Biochemist: Which surface of the target does this nanobody cover?

Structural biologist: It covers a helix, a strand and neighbouring loops of the small peptidoglycan-associated lipoprotein from Halobacillus. All the structures and binding outcomes here are computed, not measured.

Biochemist: The target sequence is: MKKTYFWYVLVLLFILTGCTSGQQSLPLPERDGDFHFQAFVEEVPKEGEADPEYERMYDLVAKMQANEAIDLTQVDVQVKKEAPIQAHGEEIVRFPTYLVLDREGIVLKTTKLDEIEEFIDHAGTKD

The starting nanobody is: EVQLVESGGGLVKPGGSLRLSCAASGFKFRLYSMAWFRQAPGKEREFVSAILHNGNTEYADSVKGRFTISRDNAKNSLYLQMNSLRAEDTAVYYCAAFLTNNAELFRGGRGVWGQGTLVTVSS

A model of the two together, with the target as the first chain:
């Protein structure tokens, strides 16, 4: 009881200080074989702006969903904030950064969509 | 191919109702936040309503209480029930899909967009 109440108070105090930055990373998947994809970007381009990296990210998410070896169950894109971003024991300091998550943690952390595409292309192959 | 195709637009008298549909293909619909936007002639495209992947909904003040957004993940479809239509609701209505679950980030941001369906409210 007292330990639980103490943690609730700490969470409330954190929120009340106004330091909520919207830095909610996706949770880890709950089931073996499931994946989540999390992107952290400098900014979301406005409609009509040319941003080939951002467009390719959308294409690769669609490709990931289409791969039968990848059960993609959650996706999110977050924007850089002034406060440091922490995700699953990693500090996110470069943008863009892409995470592939499974039940056990970070499967892949990269700033390069080429590495995401390689993950997709090699998923389901026997090593 | 990733596609969004709107339907259900048409001509209706003030006070009438229409139901818009948006069929999605080429992606796992349930992973995306979905939204309706509209653009009247000579105006900027404006937000109408959103439904996030967790089911939470948002509405522009101008449509709140008259429009209802819904989604059917099994049918890969998004809907907009429009009641008590007014002349100012005349616009091309667009379906859009976004990877972000923060509705503020997609109010003018890049996503997947449909071609639009025209709704005309006129006597």
């Amino acid at each position: 009881m007292k330990k639980t109440y103490f943690w609730y108070v700490l969470v409330l105090l954190f929120i009340l200080t106004g330091c909520t930055s919207g830095q909610q990373s996706l949770p880890l998947p709950e089931r073996d074989g499931d994946f989540h994809f999390q992107a952290f970007v400098e900014e979301v381009p406005k409609e009509g702006e040319a941003d080939p990296e951002y467009e390719r990210m959308y294409d690769l998410v669609a490709k990931m969903q289409a791969n039968e070896a990848i059960d993609l169950t959650q996706v999110d894109v977050q924007v850089k904030k002034e406060a440091p971003i922490q995700a699953h024991g990693e500090e996110i300091v470069r943008f863009p950064t892409y995470l592939v998550l499974d039940r056990e943690g970070i499967v892949l952390k990269t700033t390069k969509l080429d590495e995401i595409e390689e993950f997709i292309d090699h998923a389901g192959t026997k090593d | 191919e990733v596609q969004l195709v709107e339907s259900g637009g048409g001509l209706v008298k003030p006070g009438g109702s229409l139901r818009l549909s948006c069929a999605a293909s080429g992606f796992k619909f349930r992973l995306y936040s979905m939204a309706w936007f509209r653009q009247a002639p000579g105006k900027e495209r404006e937000f109408v309503s959103a439904i996030l992947h967790n089911g939470n909904t948002e509405y522009a003040d101008s449509v709140k209480g008259r429009f209802t957004i819904s989604r059917d993940n099994a049918k890969n479809s998004l809907y907009l029930q429009m009641n008590s239509l007014r002349a100012e609701d005349t616009a091309v209505y667009y379906c859009a899909a976004f990877l972000t679950n923060n509705a503020e980030l997609f109010r003018g941001g890049r996503g997947v967009w449909g071609q639009g369906t025209l709704v005309t409210v006129s006597s």

Numbering runs sequentially along each chain, with no antibody scheme. What does Phe27Tyr + His53Gln + Arg110His do, with one change in each CDR?

Structural biologist: It is predicted to strengthen binding, and becomes the incumbent, the design to beat. In CDR2, Gln53 hydrogen-bonds to the backbone of target Val75, whereas histidine had no steady partner. In CDR3, His110 gives up arginine's salt bridge to target Glu55 and bond to the Glu49 backbone, but keeps the backbone bond to Pro45 and adds packing against Tyr58. Position 27 still only grazes target Gln65. No single change can take the credit.

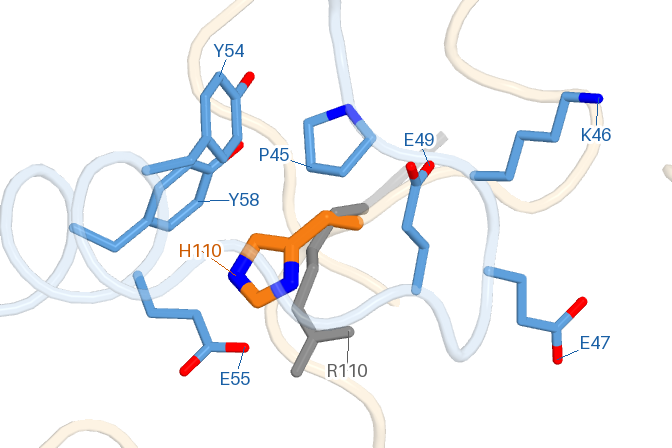
Arg110His, with the old side chain gray, the new one orange and target residues blue, including Pro45, Tyr54, Glu55 and Tyr58. Only one of the repeated predictions is pictured each time, with dashes for its possible hydrogen bonds; the text counts only contacts that most of the models share.

Biochemist: What about Leu31Ile + Tyr32Pro in CDR1, together with Leu105Phe in CDR3?

Structural biologist: Predicted binding is about the same, so the incumbent stays. The mutant loses Leu31's packing, Tyr32's hydrogen bond to target Gln65, Leu105's contact with target Val44 and Gln53's bond to the strand. However, binder Gly26 and Lys28 form new bonds to Gln65, and binder Phe29 settles against target Val61, which may compensate.

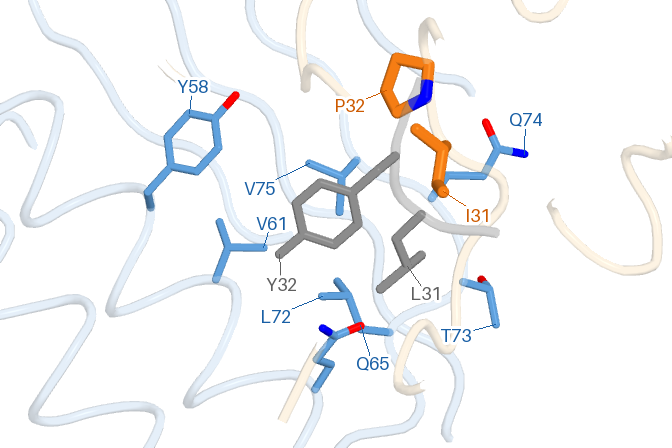
Leu31Ile + Tyr32Pro, with target residues including Val61, Gln65, Leu72 and Val75.

Biochemist: And Leu31Glu alone?

Structural biologist: That mutant is predicted to bind far worse. Leu31 nestles against Gln65, Leu72, Thr73 and Gln74, between the target's helix and strand. With glutamate, no reliable binding arrangement emerges. A plausible reason is the cost of stripping water from a charged group to fit it where leucine sat.

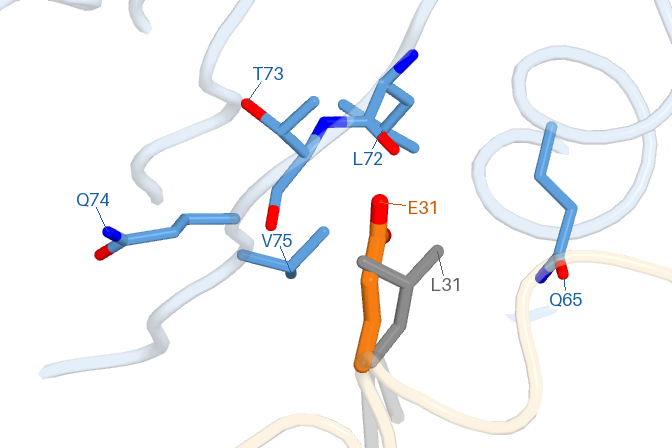
Leu31Glu laid onto the incumbent's pose, with target Gln65 and Leu72 through Val75.

Biochemist: How does Phe106Ile, in CDR3, fare?

Structural biologist: It is predicted to bind better and is carried forward. Neither side chain makes lasting contact with the target, so the effect looks indirect, perhaps through the loop's shape. Binder Leu31 gains packing on target Val75, and binder Leu105 on target Tyr54. His110 now bonds to the backbone of target Pro45 through its side chain instead of its backbone and leaves Glu55, while binder Gly108 loses its backbone bond to target Glu47.

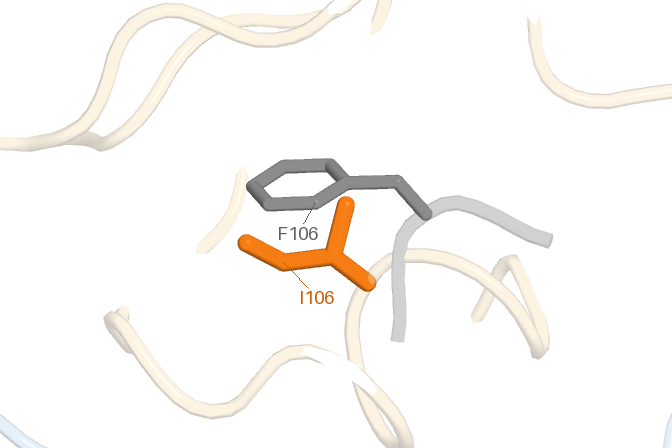
Phe106Ile, with no target residue near enough to be drawn.

Biochemist: Staying in CDR3, what happens with Phe98Ile + Gly108Val + Gly111Ile?

Structural biologist: These changes are predicted to weaken binding greatly. In the incumbent, Phe98 and Gly111 only brush target Tyr58, and Gly108 brushes target Glu47. The mutant cannot be placed with confidence, so there are no new contacts to read. Glycine permits backbone turns that branched residues resist, which might matter, but the three changes cannot be separated here.

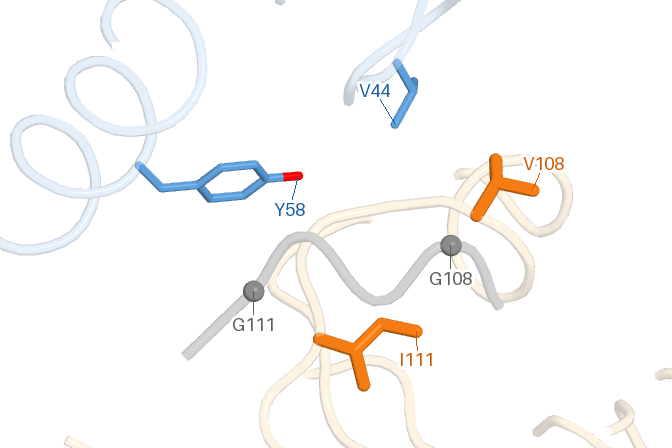
Gly108Val + Gly111Ile, with target Val44 and Tyr58.

Biochemist: What does Arg30Gly do in CDR1?

Structural biologist: It leaves predicted binding essentially unchanged and is not kept. Neither residue engages the target steadily, and the only loss is binder Glu104's packing on target Val44. The arginine side chain appears dispensable.

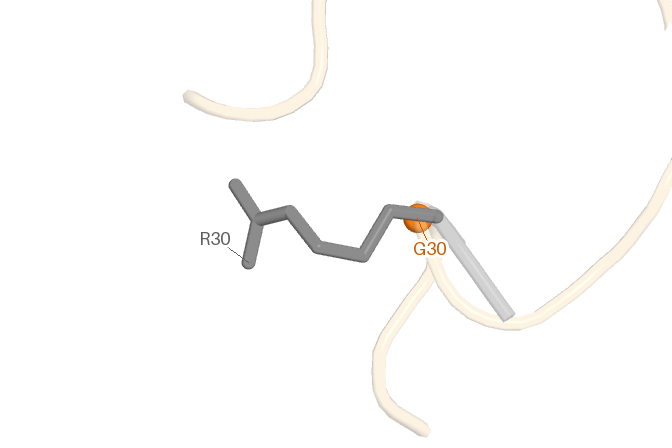
Arg30Gly, with no target residue close enough to show.

Biochemist: And Thr100Phe, in CDR3?

Structural biologist: Binding is predicted to be far worse. Threonine both rests against target Val77 and hydrogen-bonds to its backbone. Phenylalanine still touches Val77 and reaches Val44, but has no hydroxyl to make that bond. Packing is also lost elsewhere, including binder Leu31 on target Val75 and binder Leu105 on target Tyr54, although His110 regains its backbone bond to target Pro45. Both the missing hydroxyl and the added bulk could contribute.

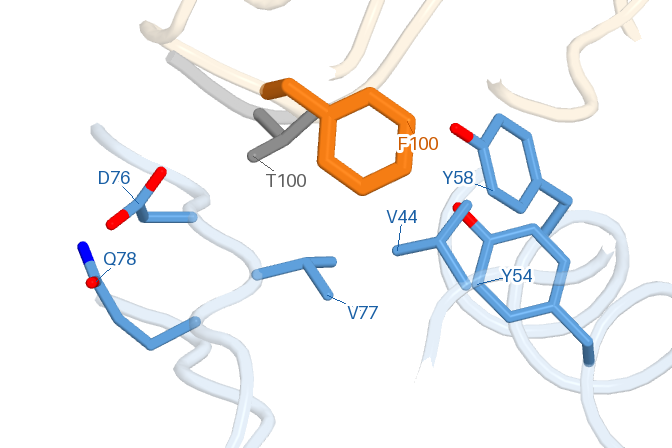
Thr100Phe, with target residues including Val44, Tyr54, Asp76 and Val77.

Biochemist: What comes of Tyr27Arg + Leu31Asp + Gly111Pro, spanning CDR1 and CDR3?

Structural biologist: The combination is predicted to weaken binding sharply, and yields no trustworthy pose. Tyr27 and Gly111 had only glancing contacts, whereas Leu31 lay against target Gln65 and Leu72 through Val75. An acid at 31 is a natural suspect after Leu31Glu, but proline could also distort CDR3, and the arginine cannot be cleared.

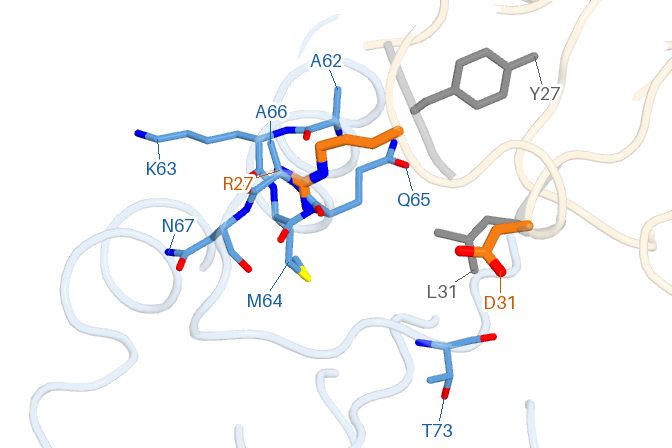
Tyr27Arg + Leu31Asp laid onto the incumbent's pose, with target Ala62 through Asn67 and Thr73.

Biochemist: How about Asn101Ser, in CDR3?

Structural biologist: Serine is predicted to strengthen binding, and this mutant becomes the incumbent. Asparagine bonded to target Asp76 only through its backbone. Serine keeps that link and adds side-chain hydrogen bonds to Asp76 and Gln78. Its shorter reach seems to put the hydroxyl at a suitable distance from these polar strand residues. Binder Glu104 loses its contact with target Val44, apparently an affordable cost.

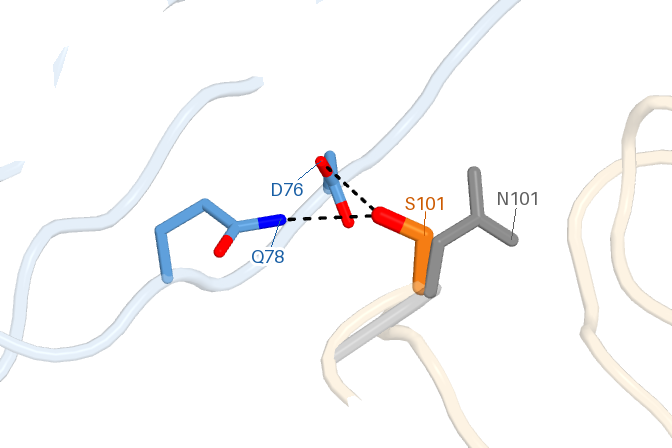
Asn101Ser, with target Asp76 and Gln78.

Biochemist: What does Gly111Glu do by itself?

Structural biologist: The mutant is predicted to bind much worse. Glycine only skimmed target Tyr58, and glutamate finds no stable partner. Nearby, binder Leu105 comes off target Val77, and His110 loses its hold on target Lys46 and Tyr54. That suggests CDR3 needs glycine's small size or flexibility here, consistent with the mutants carrying isoleucine or proline.

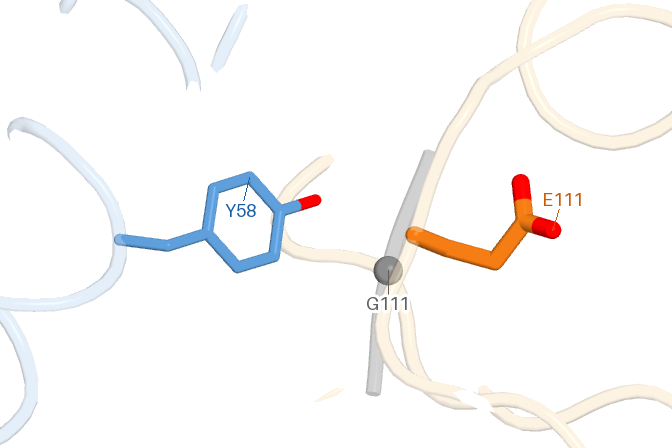
Gly111Glu, with target Tyr58.

Biochemist: And Phe98Asp + Leu99Ile + Leu105Phe, all in CDR3?

Structural biologist: Together they are predicted to weaken binding. Asp98 gains a hydrogen bond to target Tyr54, Ile99 extends its packing to Tyr54, Met57 and Val77, and Phe105 adds target Val41 and Pro45. Against that, the backbones of binder residues 99 and 110 lose their bonds to target Tyr58, His110 loses its bond to target Lys46, and Leu31 leaves target Gln65. Broader packing may not repay those losses, though no one change can be blamed.

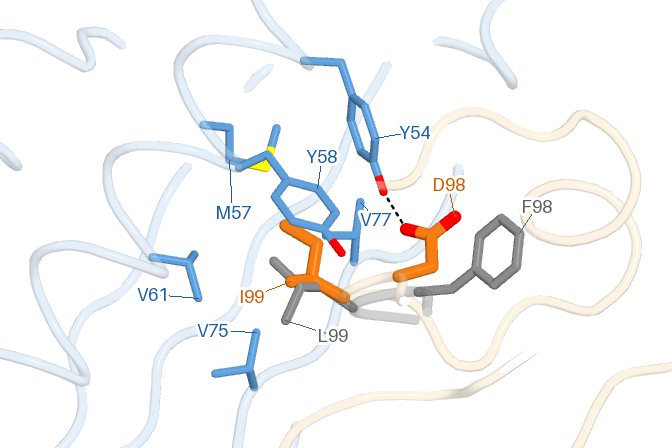
Phe98Asp + Leu99Ile, with target residues including Tyr54, Met57, Tyr58 and Val77.

Biochemist: What about Ser101Glu?

Structural biologist: Predicted binding hardly moves, and the incumbent keeps serine. Glutamate merely brushes target Asp76, giving up the bonds to Asp76 and Gln78, and His110's backbone bond to target Tyr58 goes too. The contacts do not explain this tolerance, so serine's bonds should not be considered essential.

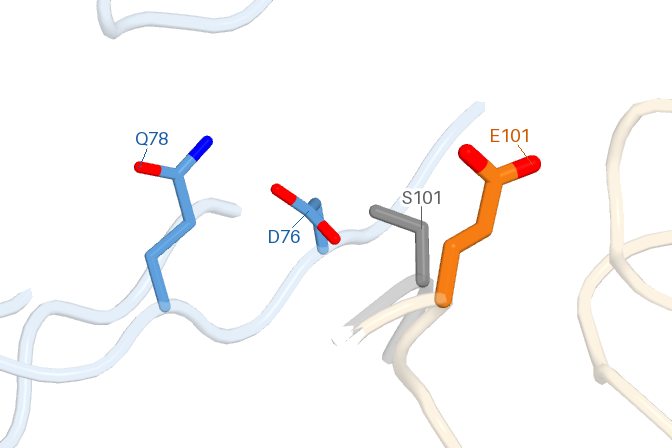
Ser101Glu, with target Asp76 and Gln78.

Biochemist: Back in CDR1, how does Tyr32Lys fare?

Structural biologist: It is predicted to weaken binding severely. Tyrosine hydrogen-bonds to Gln65 on the target helix; lysine makes no steady contact, and the nanobody docks differently. Since proline was tolerated here alongside other changes, losing that bond may not be the whole story. Lysine's charge could play a part.

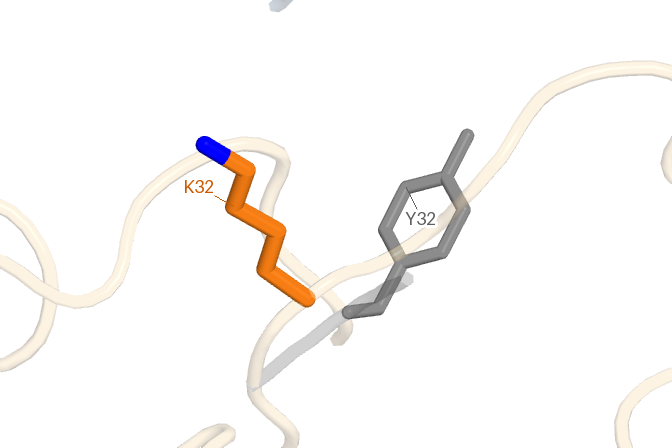
Tyr32Lys, with the old binder laid onto the new pose and no target residue near enough to be drawn.

Biochemist: What happens with Thr100Gly?

Structural biologist: This mutant is predicted to bind far worse. Glycine loses threonine's packing and hydrogen bond at target Val77, and neighbouring Ser101 loses its bonds to target Asp76 and Gln78. With both a larger and a smaller replacement faring badly, threonine's compact shape and hydroxyl probably anchor this stretch against the strand.

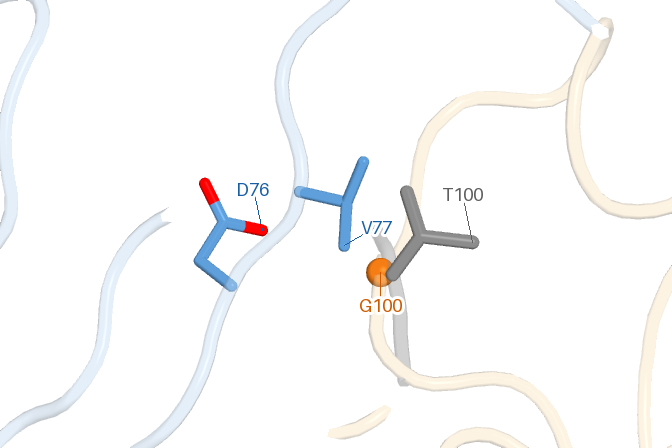
Thr100Gly, with target Asp76 and Val77.

Biochemist: And Leu31Asn?

Structural biologist: Asparagine is predicted to weaken binding, so leucine stays. It hydrogen-bonds to target Gln65 and the Leu72 backbone and still touches Val75, but the rest of leucine's packing disappears, as does binder Lys28's backbone bond to Gln65. A neutral polar group seems less harmful here than an acid, yet no substitute for a nonpolar fit.

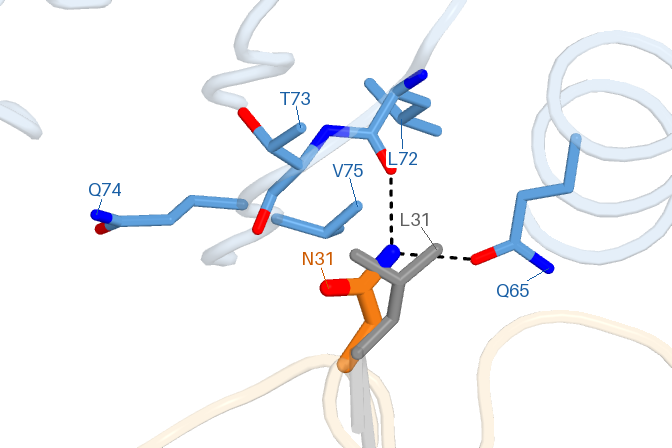
Leu31Asn, with target Gln65 and Leu72 through Val75.

Biochemist: Which design comes out best overall?

Structural biologist: The one carrying Phe27Tyr + His53Gln + Asn101Ser + Phe106Ile + Arg110His. It is predicted to bind far better than the start, with a confidently modelled interface. Its sequence is: EVQLVESGGGLVKPGGSLRLSCAASGYKFRLYSMAWFRQAPGKEREFVSAILQNGNTEYADSVKGRFTISRDNAKNSLYLQMNSLRAEDTAVYYCAAFLTSNAELIRGGHGVWGQGTLVTVSS

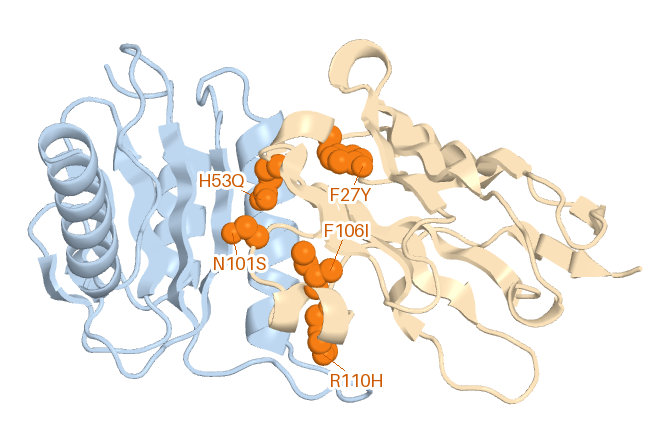
The whole final complex, with the target pale blue, the binder pale orange and side chains that differ from the start as orange spheres.

Biochemist: So what does this target want from a binder?

Structural biologist: The predictions favor a CDR3 that grips both strand and helix. Leu99 packs against target Tyr58, Val61 and Val75 and pairs with the Val77 backbone, while Thr100 supplies a small, hydroxyl-bearing anchor. Nonpolar Leu105 covers target Val44, Tyr54, Val77 and Val79, and His110 holds the target loop at Pro45 and Lys46. Polar Gln53, Ser101 and Asn102 bond along the strand, though 101 also accepts glutamate.

In CDR1, they favor leucine at 31 and tyrosine at 32 beside target Gln65, with Lys28 forming a salt bridge to target Asp71. Residues with little direct contact count too: isoleucine is preferred to phenylalanine at 106, and glycine should stay at 111. They argue against acidic or polar replacements at 31, lysine at 32, either a bulky ring or glycine at 100, and extra packing bought at the expense of existing hydrogen bonds.